Substitutions in a minibinder against a bacterial ApaG domain-containing protein

The target is a bacterial ApaG domain-containing protein, with the sequence: MHQDIERFLNLRRQPAQLTVEEAARNLGFSPHDIPILVAKGMLKPLGHPPANAQKYFLTAALDQLHSDEKWFSKARDTLYAHWRYKNGRKRTNSANGHSSVSENPLMR

The starting minibinder is: MSKEELFMFVVDILVEALNPGLKSPERLREEGVREMVENGISEEEARRIYEIFVSSSPEEYKEALKRIEKLLEEYLRRLAQ

Co-folded model of the target and the binder:
């Protein structure tokens, strides 16, 4: 069997834990959204990581959220509130490194 | 700047600490504290706010943010006097 091709074409088998970037892709958010949801208590990383440490998320727990419309509605509203407020202040954010306003390409 | 605007600005700074990317913890702290100071928070309060958040466990972040909001509200009231 061509295991490499099967893995590429069938991405259902994911690692048991995911990074921030992988969790964002699993849930349909951007990587920048994940820390907002963690800070607001809507996502819980595995273990007890220090705030500045890399965070990992249990794949099975994220997969269970996929059918939870109430959770996604609340998460999306939380993200709208955060991004609306940040854009409304119209500041240059040198401490953020790159311009955070330009990293929000789907502003509606 | 209103208290809600300042609080959300501080939340955005603290959120950066949760996803460090390539920056060291010390760099993130220095940049976050400096940004708060540049926006009118004393260095002492900025360091206190940062420490309250980053010393919290993930289960405590939401409550830590509520405590920080109250601290900022009291701080702004003192400045208005």
């Amino acid at each position: 069997m061509h295991q490499d091709i099967e893995r590429f074409l069938n991405l259902r088998r994911q690692p048991a834990q995911l990074t921030v970037e992988e969790a964002a892709r699993n849930l349909g958010f951007s990587p920048h959204d994940i820390p907002i949801l963690v800070a607001k208590g809507m996502l819980k990383p595995l273990g007890h990581p220090p705030a500045n440490a890399q965070k990992y998320f249990l794949t099975a727990a994220l997969d269970q959220l996929h059918s939870d419309e109430k959770w996604f509605s609340k998460a999306r509203d939380t993200l709208y509130a955060h991004w609306r407020y940040k854009n409304g202040r119209k500041r240059t954010n040198s401490a953020n490194g790159h311009s955070s306003v330009s990293e929000n390409p789907l502003m509606r | 700047m209103s208290k809600e605007e300042l609080f959300m600005f501080v939340v955005d700074i603290l959120v950066e600490a949760l996803n460090p990317g390539l920056k060291s913890p010390e760099r993130l702290r220095e940049e976050g504290v400096r940004e708060m100071v540049e926006n009118g928070i004393s260095e002492e309060e900025a360091r206190r706010i940062y420490e309250i958040f980053v010393s919290s466990s993930p289960e405590e972040y939401k409550e830590a943010l509520k405590r920080i909001e109250k601290l900022l509200e009291e701080y702004l009231r003192r400045l208005a006097q």

All structures and binding outcomes here are computed predictions, and none has been measured in an experiment.

Were the binder to carry Phe9→Tyr/Glu31→Gln, how would it fare against the starting design, which is the reference until something beats it? Likely far worse. Binder Phe9 rests against target Arg89, while binder Glu31 has no stable contact. The variant cannot be placed reliably on the target, so the contacts do not reveal whether the added hydroxyl or the lost charge is responsible.

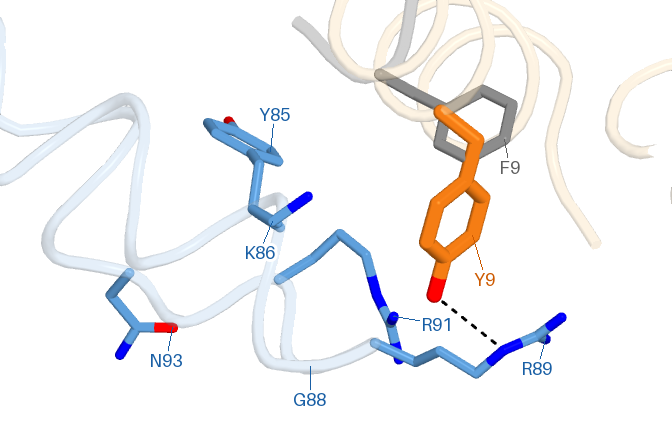
Phe9→Tyr, with the old side chain in gray, the new one in orange, and target residues including Tyr85 and Arg89 in blue. Dashes in these pictures mark polar contacts in a single prediction; a bond that most other predictions lack is treated as absent in the text.

Is binding preserved, improved or reduced following Leu18→Tyr? It is predicted to be greatly reduced. Leu18, in the binder's first helix, nestles among target Pro35, Val38, Ala39, Ala51 and Lys55, and makes a backbone hydrogen bond to that lysine. No dependable complex emerges with tyrosine, whose ring is probably too bulky for this mostly nonpolar pocket.

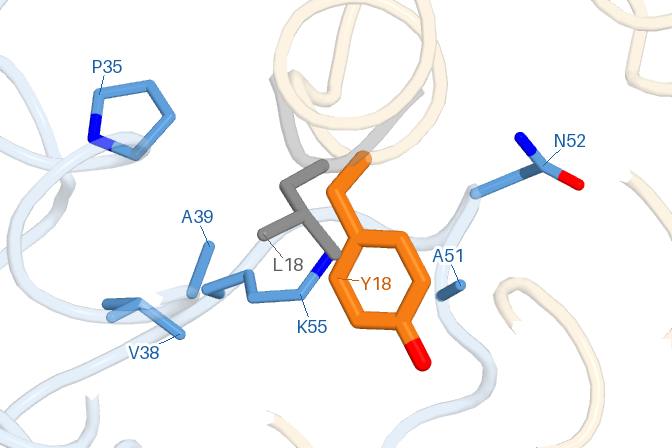
Leu18→Tyr overlaid on the reference pose, with target Pro35, Val38, Ala39 and Lys55.

Does binding get better or worse with Glu16→Phe/Asn39→Asp? Much worse, most likely. In the binder, Glu16 of the first helix only grazes target His32, and Asn39 of the second has no lasting contact. The variant has no clear binding position, which such sparse contacts do not explain.

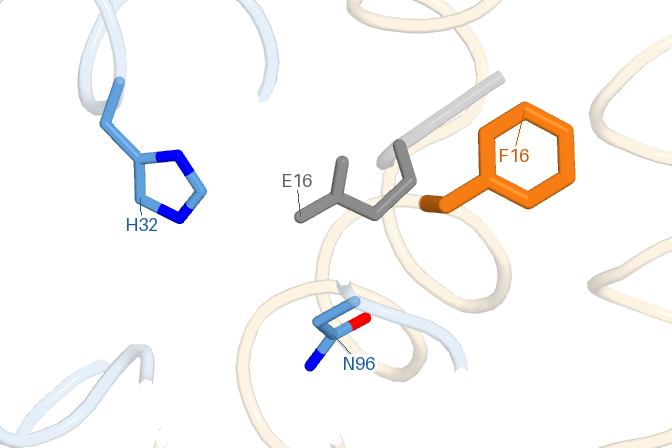
Glu16→Phe overlaid on the reference pose, with target His32 and Asn96.

Does Met8→Phe/Leu18→Asp make the association less stable? Yes, it is predicted to be far less stable. Binder Met8, in the first helix, lies against target Tyr85, and binder Leu18 fills the pocket by target Val38. The variant's placement is uncertain. Burying aspartate's charge is a plausible cause, but its effect cannot be separated from that of the new ring.

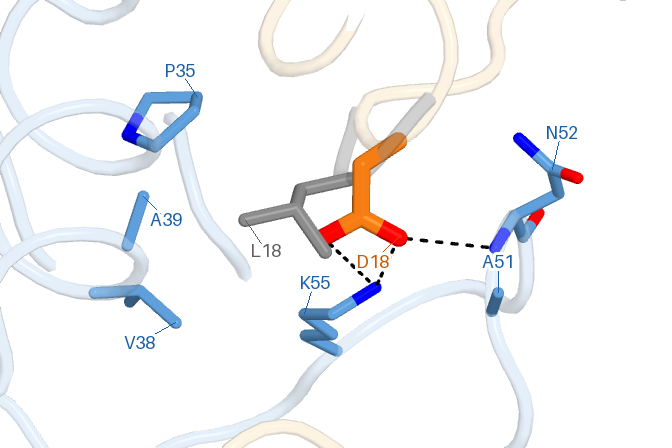
Leu18→Asp with target Pro35, Val38, Ala39, Ala51 and Lys55.

How would a binder carrying only Leu18→Glu compare with the reference? Likely far worse. The leucine's packing against target Pro35, Val38 and Ala39 gives way to no trustworthy arrangement. Together with the tyrosine result, this suggests that the pocket suits a moderately sized hydrocarbon side chain, and that even nearby target Lys55 cannot compensate for burying an acid.

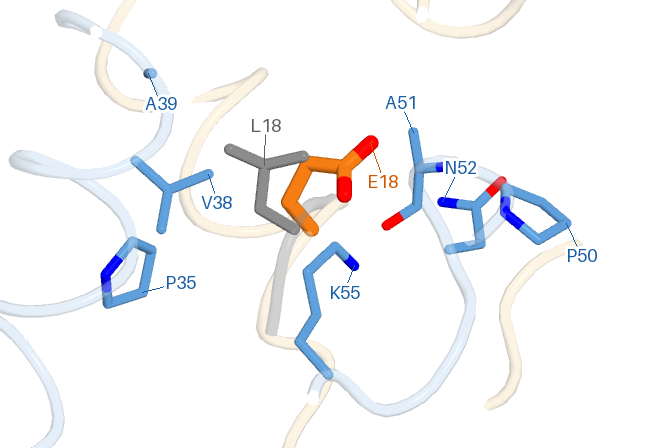
Leu18→Glu overlaid on the reference pose, with target Pro35, Val38, Ala51 and Lys55.

Does Glu35→Phe/Glu59→Ser preserve, improve or reduce binding? Predicted binding is sharply reduced. Glu35, in the binder's second helix, has no regular partner, and Glu59, in its fourth, brushes target Lys44 and His48. The variant finds no convincing position. Removing two acids may weaken attraction to a site rich in basic residues, though neither substitution is tested alone.

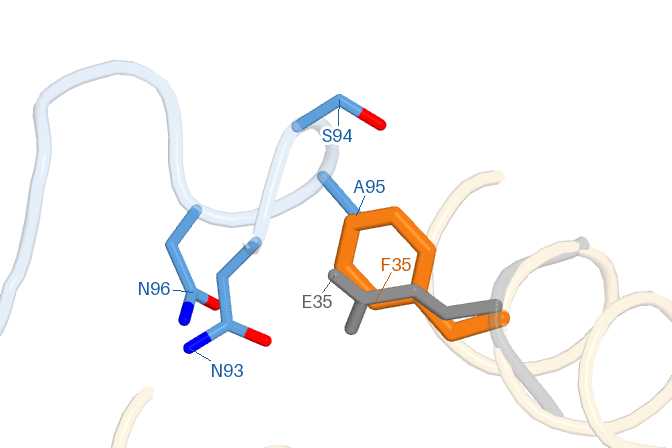
Glu35→Phe overlaid on the reference pose, with target Asn93, Ser94, Ala95 and Asn96.

Is binding better or worse in the Asn19→Arg/Pro25→Glu variant? Far worse, according to the prediction. Binder Asn19, in the loop after the first helix, meets target Pro35, and binder Pro25, in the second helix, meets target Asn52. The variant gives no reliable complex. Losing proline's rigidity could unsettle this corner, but the pair does not isolate a cause.

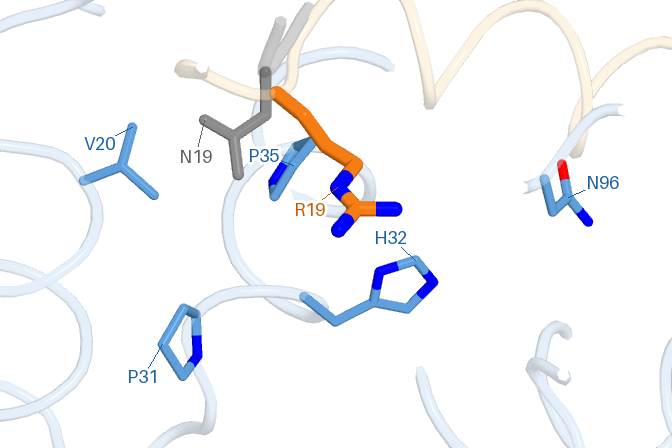
Asn19→Arg overlaid on the reference pose, with target Pro31, His32 and Pro35.

Does Met8→Asp destabilize the association? Yes, the computed association is much less stable. The binder's methionine offers a flexible, nonpolar surface to the ring of target Tyr85, whereas with aspartate the binder has no settled position. A short, charged side chain is presumably a poor partner for that ring.

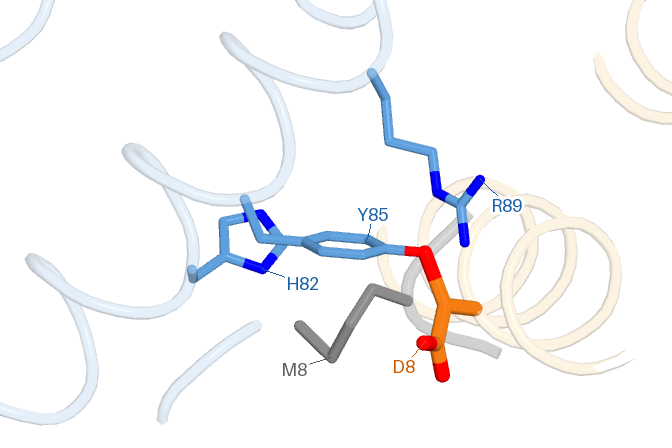
Met8→Asp with target His82, Tyr85 and Arg89.

Were the binder to carry Phe9→Leu, how would it fare? Likely far better, and this variant becomes the reference. Where phenylalanine leans on target Arg89, binder Leu9 makes a backbone hydrogen bond to target Tyr85. Binder Glu16 also gains a salt bridge to target Lys86, while binder Glu5 loses its backbone bond to target Tyr85 and binder Leu65 leaves target Ala39. Leucine's side chain cannot form hydrogen bonds, so its smaller size may help by letting the first helix settle differently.

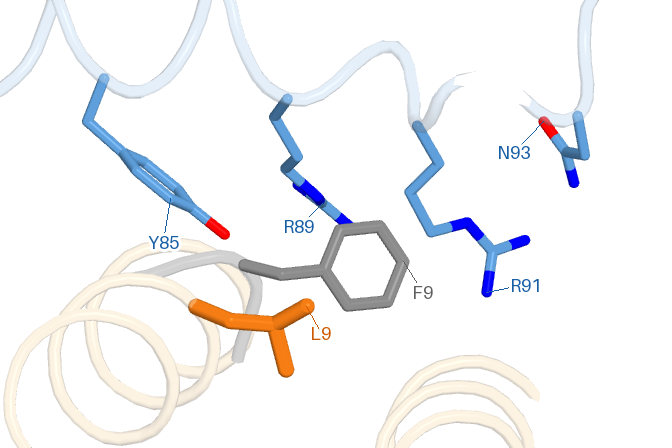
Phe9→Leu with target Tyr85, Arg89, Arg91 and Asn93.

Is binding preserved, improved or reduced when Ser2→Asn/Phe53→Tyr is added? It is expected to fall steeply. Binder Ser2, near the start of the chain, has no consistent contact, but Phe53, in the third helix, presses on target Ala39 in the new reference. The variant cannot be positioned with confidence. A hydroxyl beside alanine's methyl group is a possible cause, although this step alone cannot establish it.

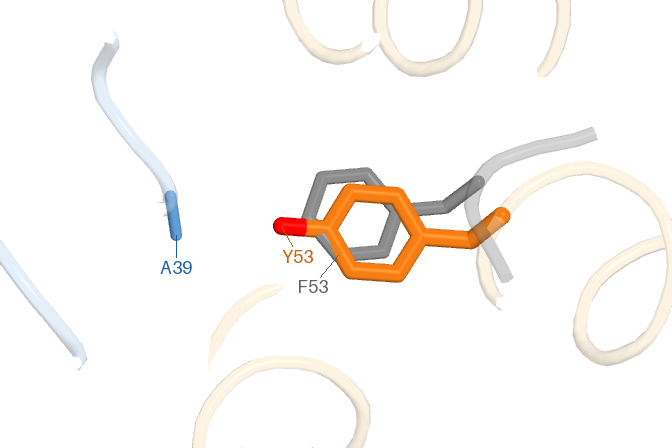
Phe53→Tyr with target Ala39.

Does binding get worse or better with Phe7→Tyr/Lys62→Glu? Better, most likely, and both substitutions join Leu9 in the reference. Binder Phe7 has no stable contact, whereas Tyr7 just reaches target Lys40. In the binder's fourth helix, Lys62 sits near the like charge of target Lys74, whereas Glu62 lightly touches target Ala39, Lys40 and Gly41. Relief of repulsion is a reasonable inference, but either substitution could contribute. The backbone bond from binder Leu9 to target Tyr85 disappears, so it seems dispensable.

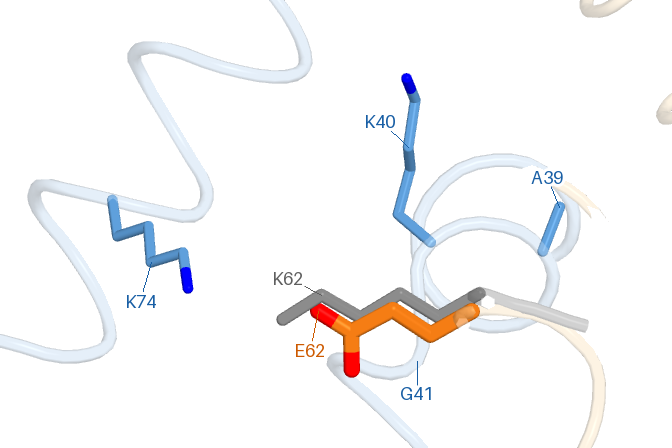
Lys62→Glu with target Ala39, Lys40, Gly41 and Lys74.

Does Phe53→Tyr on its own make the association less stable? Yes, and the predicted loss is large. Binder Phe53 sits against target Ala39, and adding just a hydroxyl leaves no well-defined complex. This substitution could therefore account for the earlier result with Ser2→Asn, probably because the site offers the hydroxyl too little room or no polar partner.

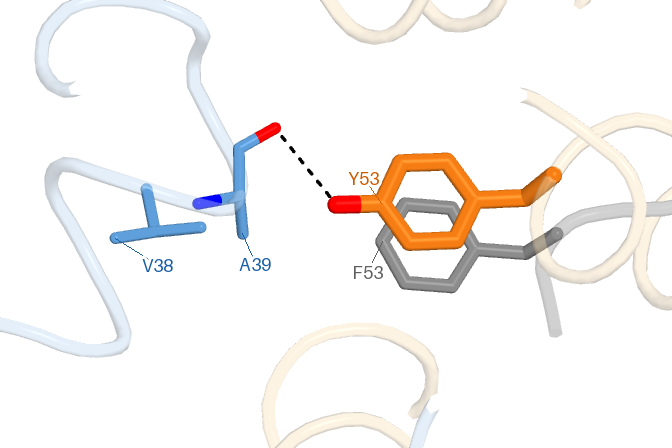
Phe53→Tyr with target Val38 and Ala39.

How would a binder with Phe53→Leu/Tyr61→Asp fare relative to the reference? Likely far worse. Binder Phe53 and Tyr61, the latter in the fourth helix, both cover target Ala39, and the tyrosine also covers target Val38. Without the two rings, no credible binding position appears. This nonpolar patch probably needs broad coverage, but the share of each substitution is unknown.

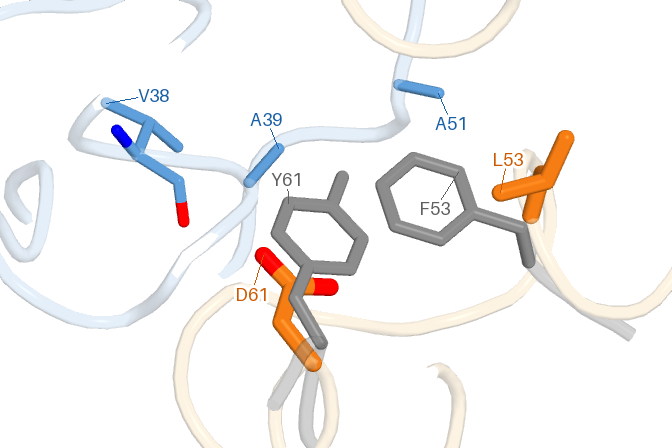
Phe53→Leu/Tyr61→Asp overlaid on the reference pose, with target Val38, Ala39 and Ala51.

Is binding preserved, improved or reduced following Asn19→Arg/Arg27→Glu? It is predicted to be roughly preserved, so the reference stays. Binder Asn19 now only skims target His32, while Arg19 hydrogen-bonds to that residue's backbone and lies against target Pro35. Binder position 27 has no steady contact either way.

Elsewhere, binder Lys23 and Leu28 engage target Asn52 in place of binder Pro25. Binder Asp12 loses its hydrogen bond to target His82, and binder Pro58 leaves target Pro49, so gains and losses appear to cancel. Because Arg19 is tolerated here, the earlier drop with Asn19→Arg/Pro25→Glu may reflect the proline substitution or the different surrounding sequence.

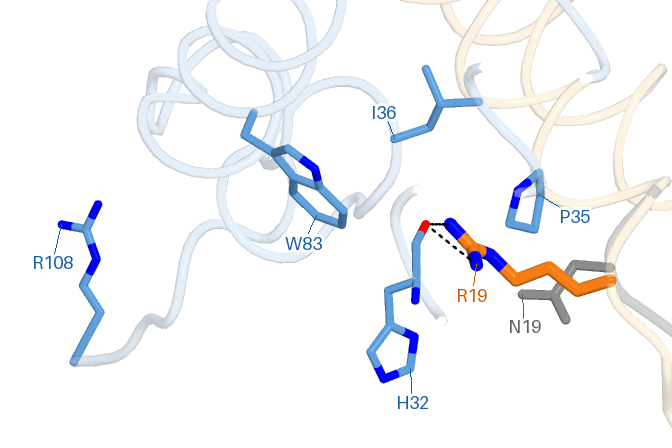
Asn19→Arg with target His32, Pro35 and Ile36.

Does binding get better or worse with Tyr61→Arg? Much worse, most likely. The binder's tyrosine lies over target Val38 and Ala39, and with arginine the complex is no longer reliably modelled. A flexible, charged side chain probably replaces the ring poorly on this nonpolar patch, which also fits the result for the pair containing Tyr61→Asp.

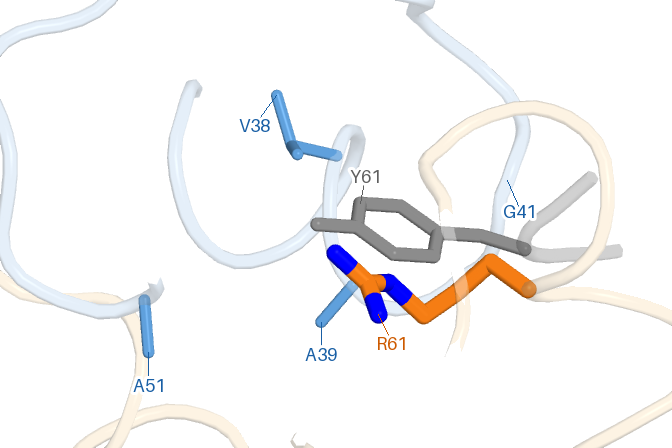
Tyr61→Arg with target Val38, Ala39, Gly41 and Ala51.

Does Leu14→Phe make the association less stable? Yes, it is computed to be far less stable. Neither side chain at this position in the binder's first helix keeps contact with the target. Yet binder Pro25 parts from target Asn52, and binder Val54 from target Ala51. The larger ring may disturb the binder's internal packing and so shift residues that do face the target.

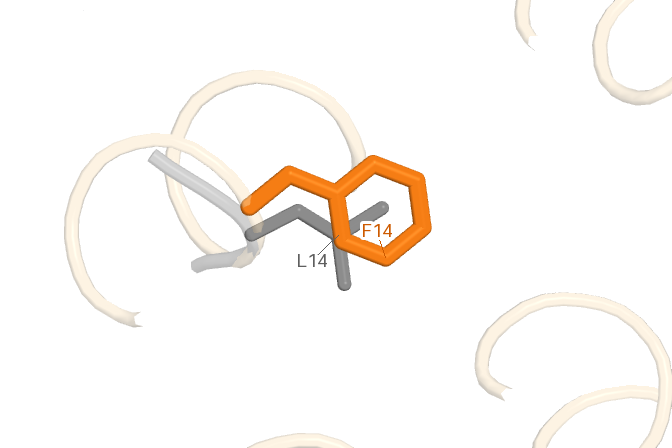
Leu14→Phe, with no target residue near enough to be drawn.

The best design overall carries Phe7→Tyr/Phe9→Leu/Lys62→Glu. It is predicted to bind far better than the start, and its interface is modelled with confidence.

Its sequence is: MSKEELYMLVVDILVEALNPGLKSPERLREEGVREMVENGISEEEARRIYEIFVSSSPEEYEEALKRIEKLLEEYLRRLAQ

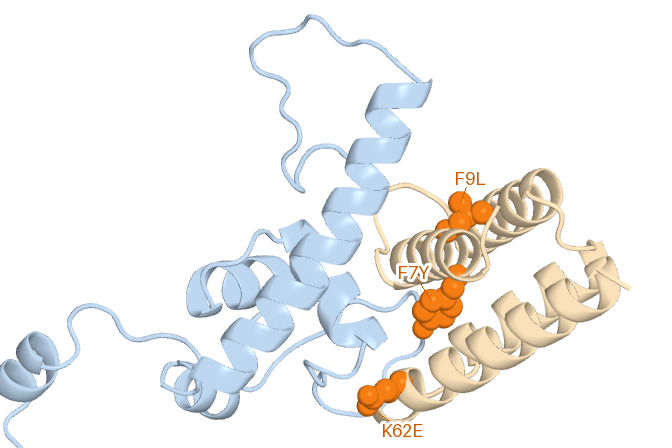
The whole final complex, with the target in pale blue, the binder in pale orange and the side chains that differ from the start as orange spheres.

The predictions favor a binder that covers the target's nonpolar patch around Pro35, Val38, Ala39 and Ala51 with closely fitting side chains: leucine at binder position 18, phenylalanine at 53 and tyrosine at 61, supported by Val15 and Val54. Against target Tyr85 and Arg89, they favor methionine at binder position 8 and leucine rather than an aromatic ring at 9.

Around these contacts, acidic side chains appear to suit the target's basic residues. In the final model, binder Asp12 hydrogen-bonds to target His82 and forms salt bridges with target Lys86 and Arg89, and binder Glu35 also pairs with that arginine, though neither acid is tested alone. Glutamate at binder position 62 and tyrosine at 7 are favored as a pair.

The predictions argue against an acid at binder position 8 or 18, a charge at 61, tyrosine at 18 or 53, and a bulky ring at 14, even though that position makes no steady contact with the target.